Mutating a helical minibinder against the RNA-binding protein KhpA

The target was KhpA from Lactobacillaceae, with the sequence: MSTNQNNRLSVDAVASLIQTLVQPLVSHPDAVSVQAEQGERFMNYSLTVAPDDIGEVIGRHGQVAQAIRTLVYSIRTVDQQKVRLIIVDENK

The starting binder, 92 residues long, had the sequence: DENLTEKEIKEIVEEDREEFKVAKKLVKQALKKDKNNILLQMHFSIALEILEEAEKQLEKHKGDPKKQLKLFKKYRKKIYNTDEILEKRLNQ

Here is the predicted structure of the unmutated complex.
Amino acid sequence: MSTNQNNRLSVDAVASLIQTLVQPLVSHPDAVSVQAEQGERFMNYSLTVAPDDIGEVIGRHGQVAQAIRTLVYSIRTVDQQKVRLIIVDENK
Amino acid sequence: DENLTEKEIKEIVEEDREEFKVAKKLVKQALKKDKNNILLQMHFSIALEILEEAEKQLEKHKGDPKKQLKLFKKYRKKIYNTDEILEKRLNQ
């Protein structure tokens, strides 16, 4: 029972969940990656997708990104760390 | 809320409607794909229940954007508390 098996997820499991939510939305699912990094107040999950797919992940009015955030932010990690989702857009 | 024009309220309501529509789609896809993680299955099943109840209540208040704005805020907060709801069900 050294792993937390209640309703809380490890850092790797949250990253995998974000990939599971995003991969069906994109044309290049193999290019979807999530990198977790400890920040001051949040565990930061940086989502990277193929440049051609960034529009699908954000949505025309940001509604897709907001839906992803709403679902991800509903999940509690071990240690009750707050989760932050960063969608990387290198073309800006 | 108190400082928003009626036009701004209608715009926010339409954005929230699209967010919830996408969130429901994402939850359904996750429930199909990750059938072996029982805690995630239970978590997203509760989130889906909340999204479906929200749809029912929003339909009852069709044509009342101020009420619909409050409903979206209420149900988004419920989604953020899905882990608390799950913990109560597991402890019964």
């Amino acid at each position: 029972m050294s792993t937390n098996q209640n309703n809380r997820l490890s850092v790797d499991a949250v990253a995998s969940l974000i990939q599971t939510l995003v991969q069906p939305l994109v044309s290049h699912p193999d290019a979807v990656s999530v990198q977790a990094e400890q920040g001051e107040r949040f565990m930061n999950y940086s989502l990277t997708v193929a440049p051609d797919d960034i529009g699908e992940v954000i949505g025309r009015h940001g509604q897709v990104a907001q839906a992803i955030r709403t679902l991800v932010y509903s999940i509690r990690t071990v240690d009750q760390q707050k989760v932050r989702l960063i969608i990387v857009d290198e073309n800006k | 809320d108190e400082n928003l024009t009626e036009k701004e309220i209608k715009e926010i309501v339409e954005e929230d409607r699209e967010e919830f529509k996408v969130a429901k789609k994402l939850v359904k896809q996750a429930l199909k794909k990750d059938k072996n993680n029982i805690l995630l299955q239970m978590h997203f099943s509760i989130a889906l229940e909340i999204l479906e109840e929200a749809e029912k209540q929003l339909e009852k208040h069709k044509g009342d954007p101020k009420k619909q704005l409050k409903l979206f805020k209420k149900y988004r907060k419920k989604i953020y508390n899905t882990d608390e709801i799950l913990e109560k069900r597991l402890n019964q």

The site on KhpA was largely helical. Target residues Leu17, Leu21, Leu25, Val64, Ala67, Ile68 and Leu71 formed a hydrophobic surface, with the polar Gln63, Gln66 and Thr70 alongside, and the binder's first helix covered much of this area. Its second and third helices reached the target's stretch from Tyr73 to Arg76 and its N-terminal segment. The structures, and whether each mutation helped, harmed or preserved binding, were computed rather than measured. Each trial mutated the parent sequence, meaning the best binder design up to that point, and was compared with it.

Trial 1 changed isoleucine 79 to serine and aspartate 83 to serine, and in the calculations the pair appeared to compromise binding. On the third helix, Ile79 had rested against target Thr70, and Asp83 had formed a salt bridge with target Arg76. Both serines hydrogen bonded to the target backbone, but these bonds apparently did not repay the lost packing and charge pairing. The binder's His43 also let go of target Ser74 and Ile75.

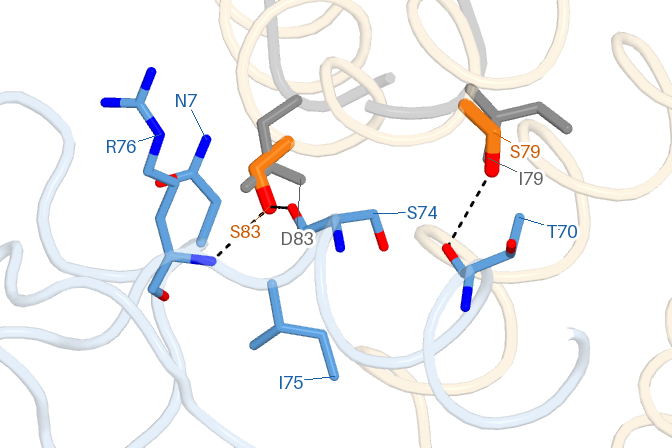
Isoleucine 79 to serine and aspartate 83 to serine, with old side chains gray, new ones orange, and target residues, including Thr70, Ser74 and Arg76, blue. In every panel, a dashed line is a polar contact in that particular model; the text follows the consensus of the predictions, so the two can differ.

Trial 2 tested leucine 26 to tryptophan, leucine 39 to asparagine and histidine 43 to tryptophan in silico, and the set looked like a severe downgrade. Leu26, on the first helix, had nestled among target Leu21, Leu25, Ile68 and Leu71. The mutant could not be placed reliably on the target, so crowding by tryptophan there was only one possible explanation.

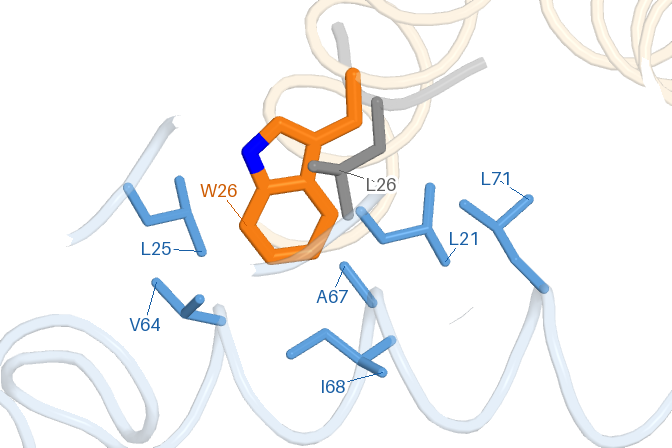
Leucine 26 to tryptophan, beside target Leu21, Leu25, Ile68 and Leu71.

Trial 3 combined glutamate 15 to threonine, glutamate 19 to lysine and leucine 26 to isoleucine, and there was reason to expect weaker binding. Thr15 found no lasting partner, Lys19 lacked the glutamate's hydrogen bond to target Thr70, and Ile26 kept the target leucines but no longer reached Ile68. The cost could not be assigned to any one of these first-helix changes.

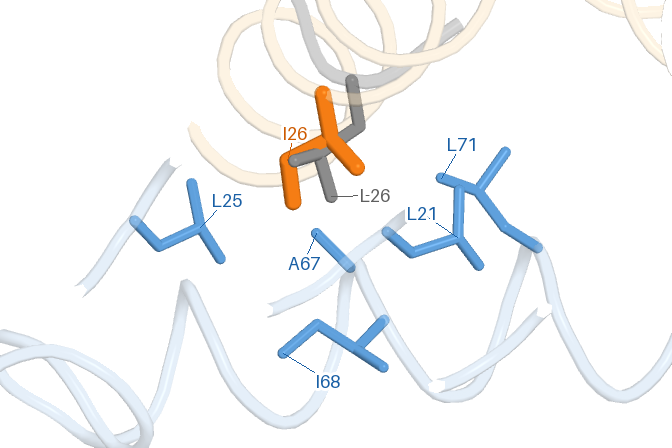
Leucine 26 to isoleucine, with target Leu21, Leu25, Ile68 and Leu71.

In trial 4, leucine 26 to methionine and valine 27 to tryptophan were predicted to leave the binder holding KhpA far less tightly. Met26 retained target Leu21 and Ile68 but lost Leu25 and Leu71. Trp27 added target Thr70 to the valine's contact with Leu71, while the binder's Ala23 came away from that leucine. The bulky ring may have disturbed the seating of the helix.

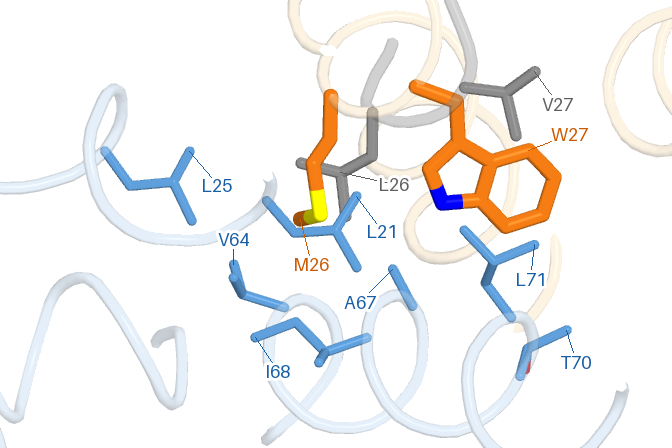
Leucine 26 to methionine and valine 27 to tryptophan, near target Leu21, Ile68, Thr70 and Leu71.

After glutamate 19 to threonine and glutamate 87 to lysine in trial 5, the modelled interface was plausibly as stable as before, and the parent was kept. Thr19 stayed against target Gln66 and Ala67 without the hydrogen bond to Thr70, and Lys87, on the third helix, gave up a salt bridge to target Arg8. Neither polar link seemed essential, perhaps because water competes well for such groups.

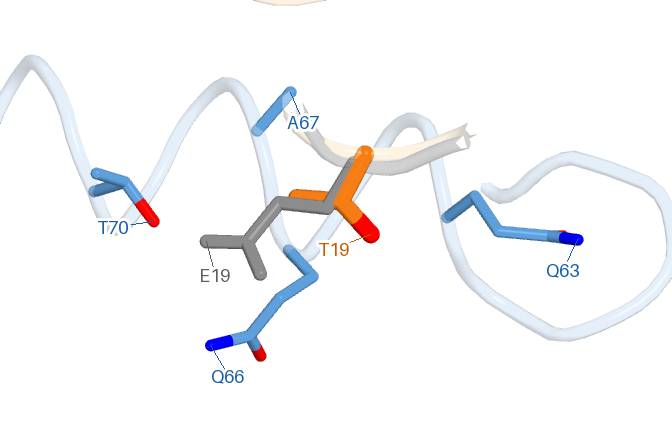
Glutamate 19 to threonine, with target Gln66, Ala67 and Thr70.

Carrying glutamate 19 to glycine, leucine 26 to tryptophan and valine 27 to phenylalanine, the design in trial 6 was predicted to be a much weaker binder than the parent. No dependable model of the complex emerged, as in the earlier trial with Trp26. Adjacent aromatic rings may have overfilled the space around target Leu71, and glycine may have loosened the helix.

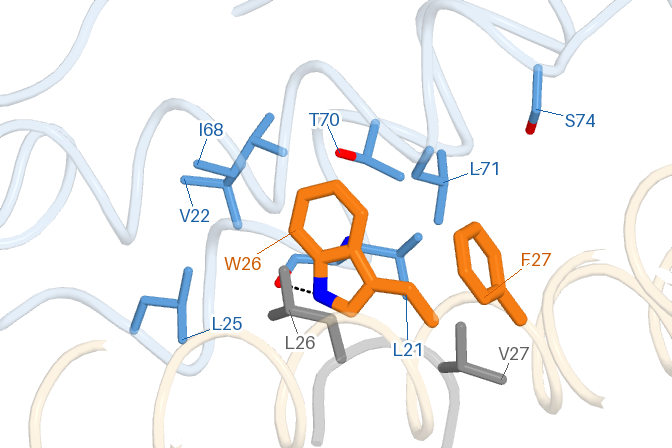
Leucine 26 to tryptophan and valine 27 to phenylalanine, near target Leu21, Leu25 and Leu71.

Trial 7 changed glutamate 19 to proline and leucine 26 to phenylalanine, which appeared to reduce computed binding greatly. Phe26 met the same target residues as the leucine had. Pro19 touched only target Gln63, and the binder's Tyr80 lost target Tyr73. Proline cannot donate a helical backbone hydrogen bond, so distortion was a likely contributor, although the larger ring at position 26 could not be excluded.

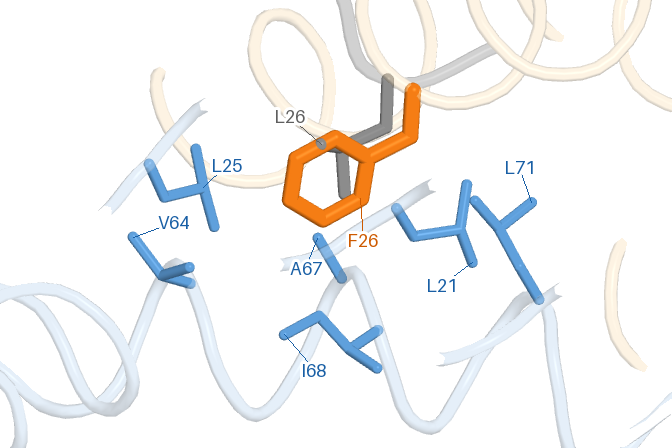
Leucine 26 to phenylalanine, among target Leu21, Leu25, Ile68 and Leu71.

Checked in silico, glutamate 19 to serine and leucine 39 to threonine made little difference in trial 8 and were not retained. Ser19 replaced the hydrogen bond to target Thr70 with bonds to Gln66 and the backbone of Gln63 and Ala67. Thr39, on the second helix, lost the leucine's contact with target Asn6. Either these effects offset each other or neither mattered much.

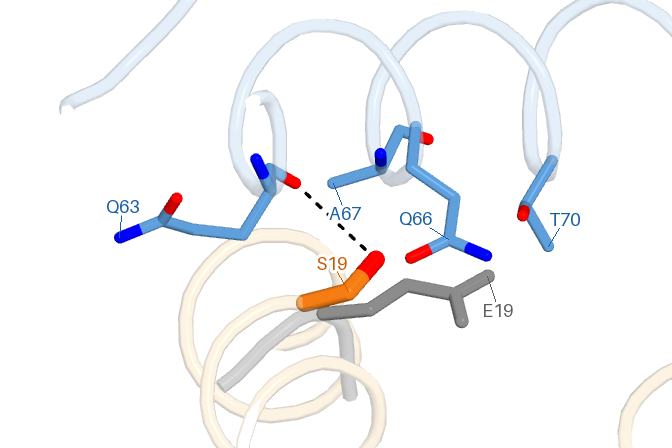
Glutamate 19 to serine, with target Gln63, Gln66, Ala67 and Thr70.

Trial 9 paired leucine 26 to isoleucine with aspartate 83 to histidine, and there was reason to expect stronger binding. This design became the parent sequence. Ile26 again lay against target Leu21, Leu25 and Leu71 without reaching Ile68, while His83 stayed against target Arg76 without the salt bridge. These contacts did not explain the gain. Since Ile26 had also appeared in the unfavorable third trial, the accompanying mutations evidently mattered.

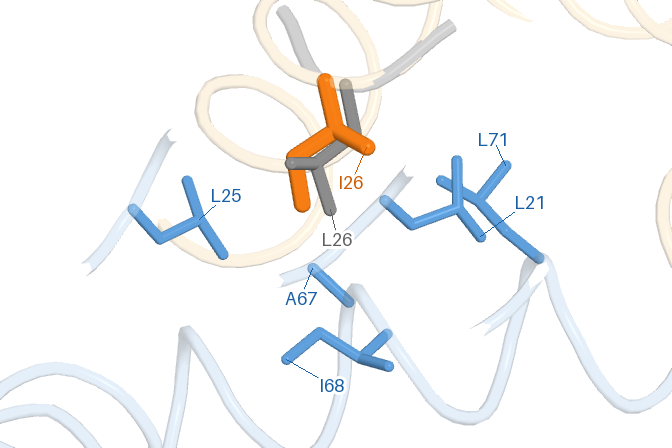
Leucine 26 to isoleucine, beside target Leu21, Leu25, Ile68 and Leu71.

In trial 10, glutamate 18 to phenylalanine and leucine 39 to glycine probably left the modelled binder less tightly attached. Phe18 lay against target Gln63, as the glutamate had. Gly39 lost the leucine's contact with target Asn7 and only grazed Asn6, while the binder's Leu40 and Phe44 parted from target Leu17 and Leu21, respectively. Glycine may have made the second helix too flexible.

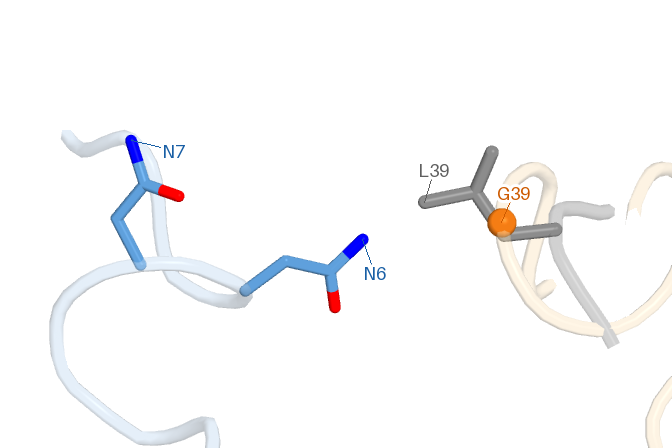
Leucine 39 to glycine, near target Asn6 and Asn7.

Following glutamate 15 to arginine, alanine 23 to isoleucine and histidine 43 to phenylalanine in trial 11, the predicted interface was less stable. Arg15 merely brushed target His61. Ile23 added target Thr70 to the alanine's contacts with Ala67 and Leu71, but the binder's Phe44 lost that leucine. Phe43 still covered target Ser74 and Ile75, yet could not make histidine's hydrogen bond to the serine. Crowding or the missing bond could have been responsible.

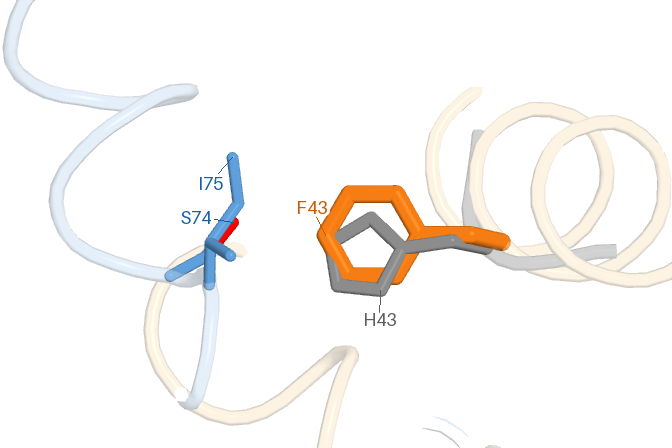
Histidine 43 to phenylalanine, beside target Ser74 and Ile75.

With leucine 39 to methionine and tyrosine 80 to leucine, the design in trial 12 was predicted to be a stronger binder, and both mutations were carried forward. Met39 kept the contact with target Asn7. Leu80, like the tyrosine, sat against target Thr70 and Tyr73 and hydrogen bonded through its backbone to target Arg76. The binder's Leu40 newly reached target Leu9, which suggested a better fit against the N-terminal segment.

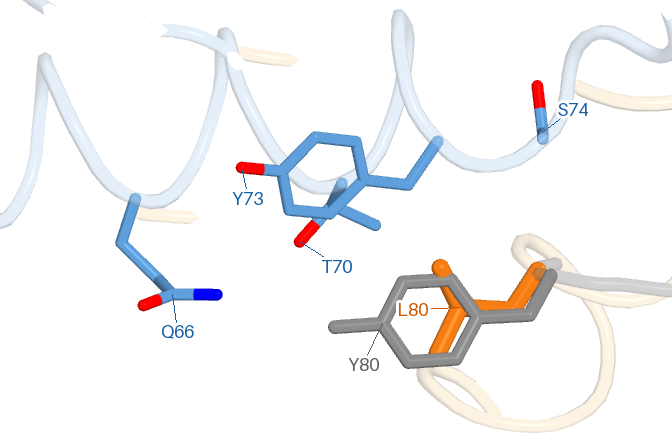
Tyrosine 80 to leucine, with target Thr70 and Tyr73.

Trial 13 changed valine 22 to leucine and leucine 40 to isoleucine, which appeared to weaken binding in the calculations. Val22 had touched target Val64 and Ala67, whereas the longer leucine met Gln63 and Val64. Ile40 exchanged target Leu9 for Leu17. Farther away, the binder's Leu80 lost its hold on target Thr70 and Arg76, hinting that the whole bundle had shifted.

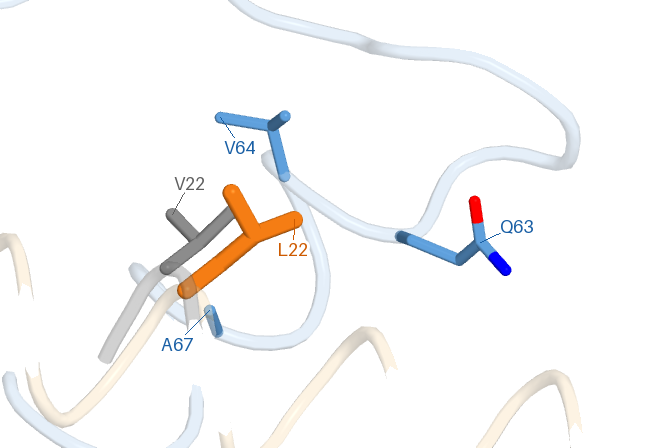
Valine 22 to leucine, facing target Gln63, Val64 and Ala67.

Trial 14 examined valine 27 to alanine and leucine 80 to phenylalanine in silico, and the pair looked like a downgrade. Ala27 still touched target Leu71. Phe80 kept target Tyr73 but left Thr70 to lie against Arg76 and Lys82, and the binder's Glu84 lost its salt bridge to that arginine. Together with trial 12, this suggested that leucine suited position 80 better than an aromatic ring did.

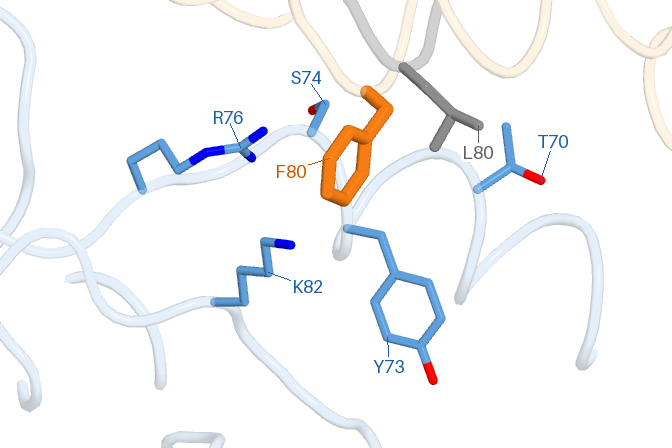
Leucine 80 to phenylalanine, with target Thr70, Tyr73, Arg76 and Lys82.

Trial 15 combined glutamate 15 to leucine, valine 22 to alanine and alanine 30 to phenylalanine, and binding was expected to be stronger. This design became the parent sequence. Leu15 added target Gln63 to the existing contact with His61, and Ala22 kept target Val64 while releasing Ala67. Where Ala30 had scarcely reached target Leu21, Phe30 spread over Leu17, Thr20 and Leu21. Broader nonpolar coverage at both ends of this stretch of helix was a reasonable explanation, though no mutation was tested alone.

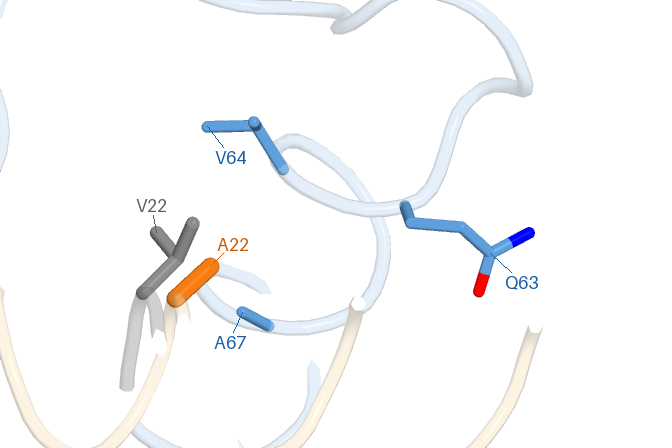
Valine 22 to alanine, facing target Gln63, Val64 and Ala67.

In trial 16, alanine 23 to threonine and glutamate 87 to glutamine were predicted to leave binding about as tight, so the parent stood. Thr23 kept target Leu71 but lost Ala67, and the binder's Phe44 slipped off target Ile75, apparently at little cost. Gln87, like the glutamate, only skimmed target Asn4 and Asn7.

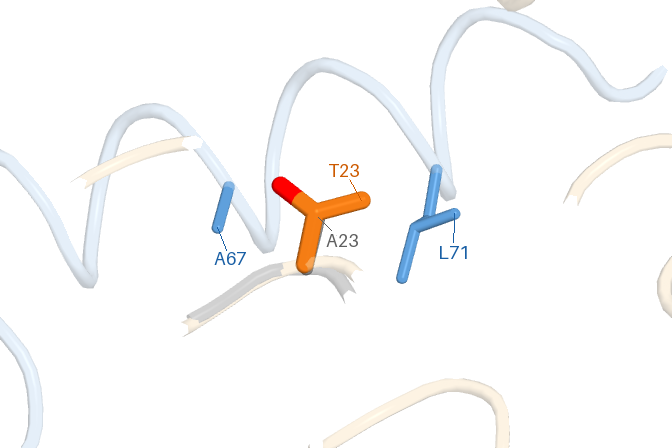
Alanine 23 to threonine, beside target Ala67 and Leu71.

After glutamine 29 to methionine and asparagine 81 to tryptophan in trial 17, the modelled interface was plausibly no more or less stable, and neither was adopted. Met29 firmed up a glancing contact with target Pro24, while the binder's Ala23 lost target Leu71. Trp81 hardly engaged target Arg76, much like the asparagine, so its extra surface probably went unused.

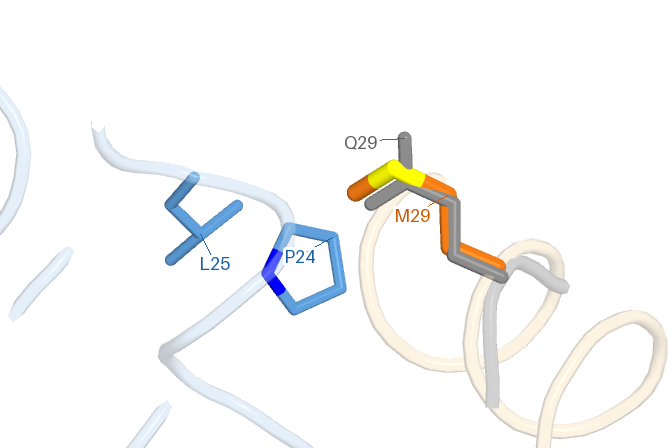
Glutamine 29 to methionine, near target Pro24 and Leu25.

Carrying glutamate 18 to aspartate and phenylalanine 30 to tyrosine, the design in trial 18 was predicted to bind much like the parent, which was kept. Asp18 preserved the contact with target Gln63, and Tyr30 still covered target Leu17, Thr20 and Leu21. That patch seemed to accept either aromatic ring.

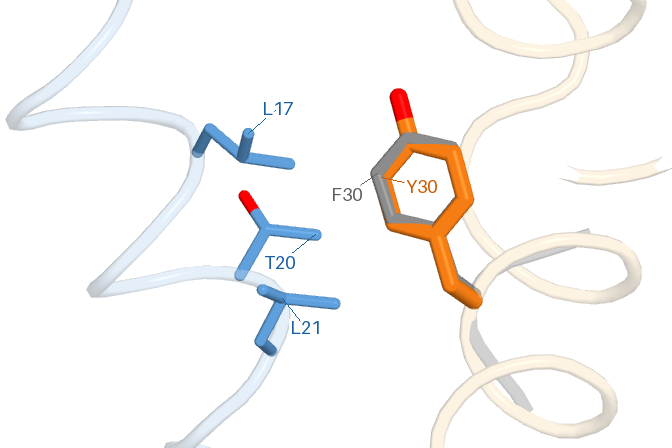
Phenylalanine 30 to tyrosine, with target Leu17, Thr20 and Leu21.

Trial 19 changed the binder's glutamate 18 to phenylalanine, arginine 76 to glutamate and leucine 86 to histidine, and the set appeared neutral in the calculations. Phe18 remained against target Gln63, and Glu76, like the arginine, made only glancing contact near target Thr70. His86 turned a faint touch on target Asn7 into a hydrogen bond without evident net benefit, and the parent was unchanged.

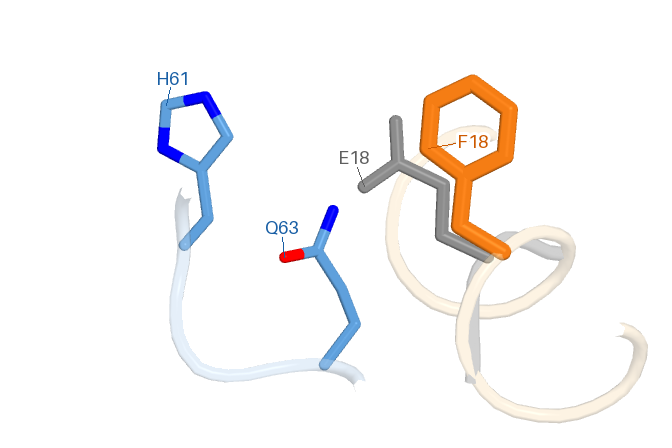
Glutamate 18 to phenylalanine, near target His61 and Gln63.

The best design overall was the one from trial 15, with the sequence: DENLTEKEIKEIVELDREEFKAAKKIVKQFLKKDKNNIMLQMHFSIALEILEEAEKQLEKHKGDPKKQLKLFKKYRKKILNTHEILEKRLNQ

It carried Ile26 and His83 from trial 9, Met39 and Leu80 from trial 12, and Leu15, Ala22 and Phe30 from trial 15. Its interface was modelled with confidence, and its predicted binding was far better than that of the starting design.

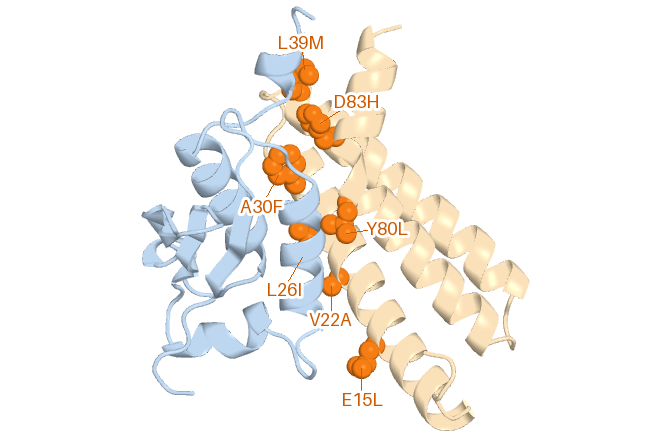
The final complex, with KhpA pale blue, the binder pale orange, and side chains that differ from the start as orange spheres.

Because mutations always came in groups, the preference at each position remained an inference. The predictions favored a first helix that matched the target's hydrophobic surface closely. It had isoleucine at position 26 among target Leu21, Leu25 and Leu71, small side chains at 22 and 23, and valine at 27. Larger groups fitted on either side, with leucine at 15 against target His61 and Gln63, and phenylalanine or tyrosine at 30 over target Leu17, Thr20 and Leu21.

On the second helix, the favored design placed Met39 and Leu40 against the target's N-terminal segment, Phe44 against target Leu17, Leu71 and Ile75, and His43 where it could hydrogen bond to target Ser74. On the third, the aliphatic Ile79 and Leu80 covered target Thr70, while His83 and Glu84 engaged target Arg76. Positions 18, 19 and 87 tolerated several substitutions, and extra hydrogen bonds brought no clear reward. The predictions disfavored designs with serines at 79 and 83 or glycine at 39, and most strongly those with aromatic residues at 26 or 27, methionine at 26, or a helix-breaking glycine or proline at 19.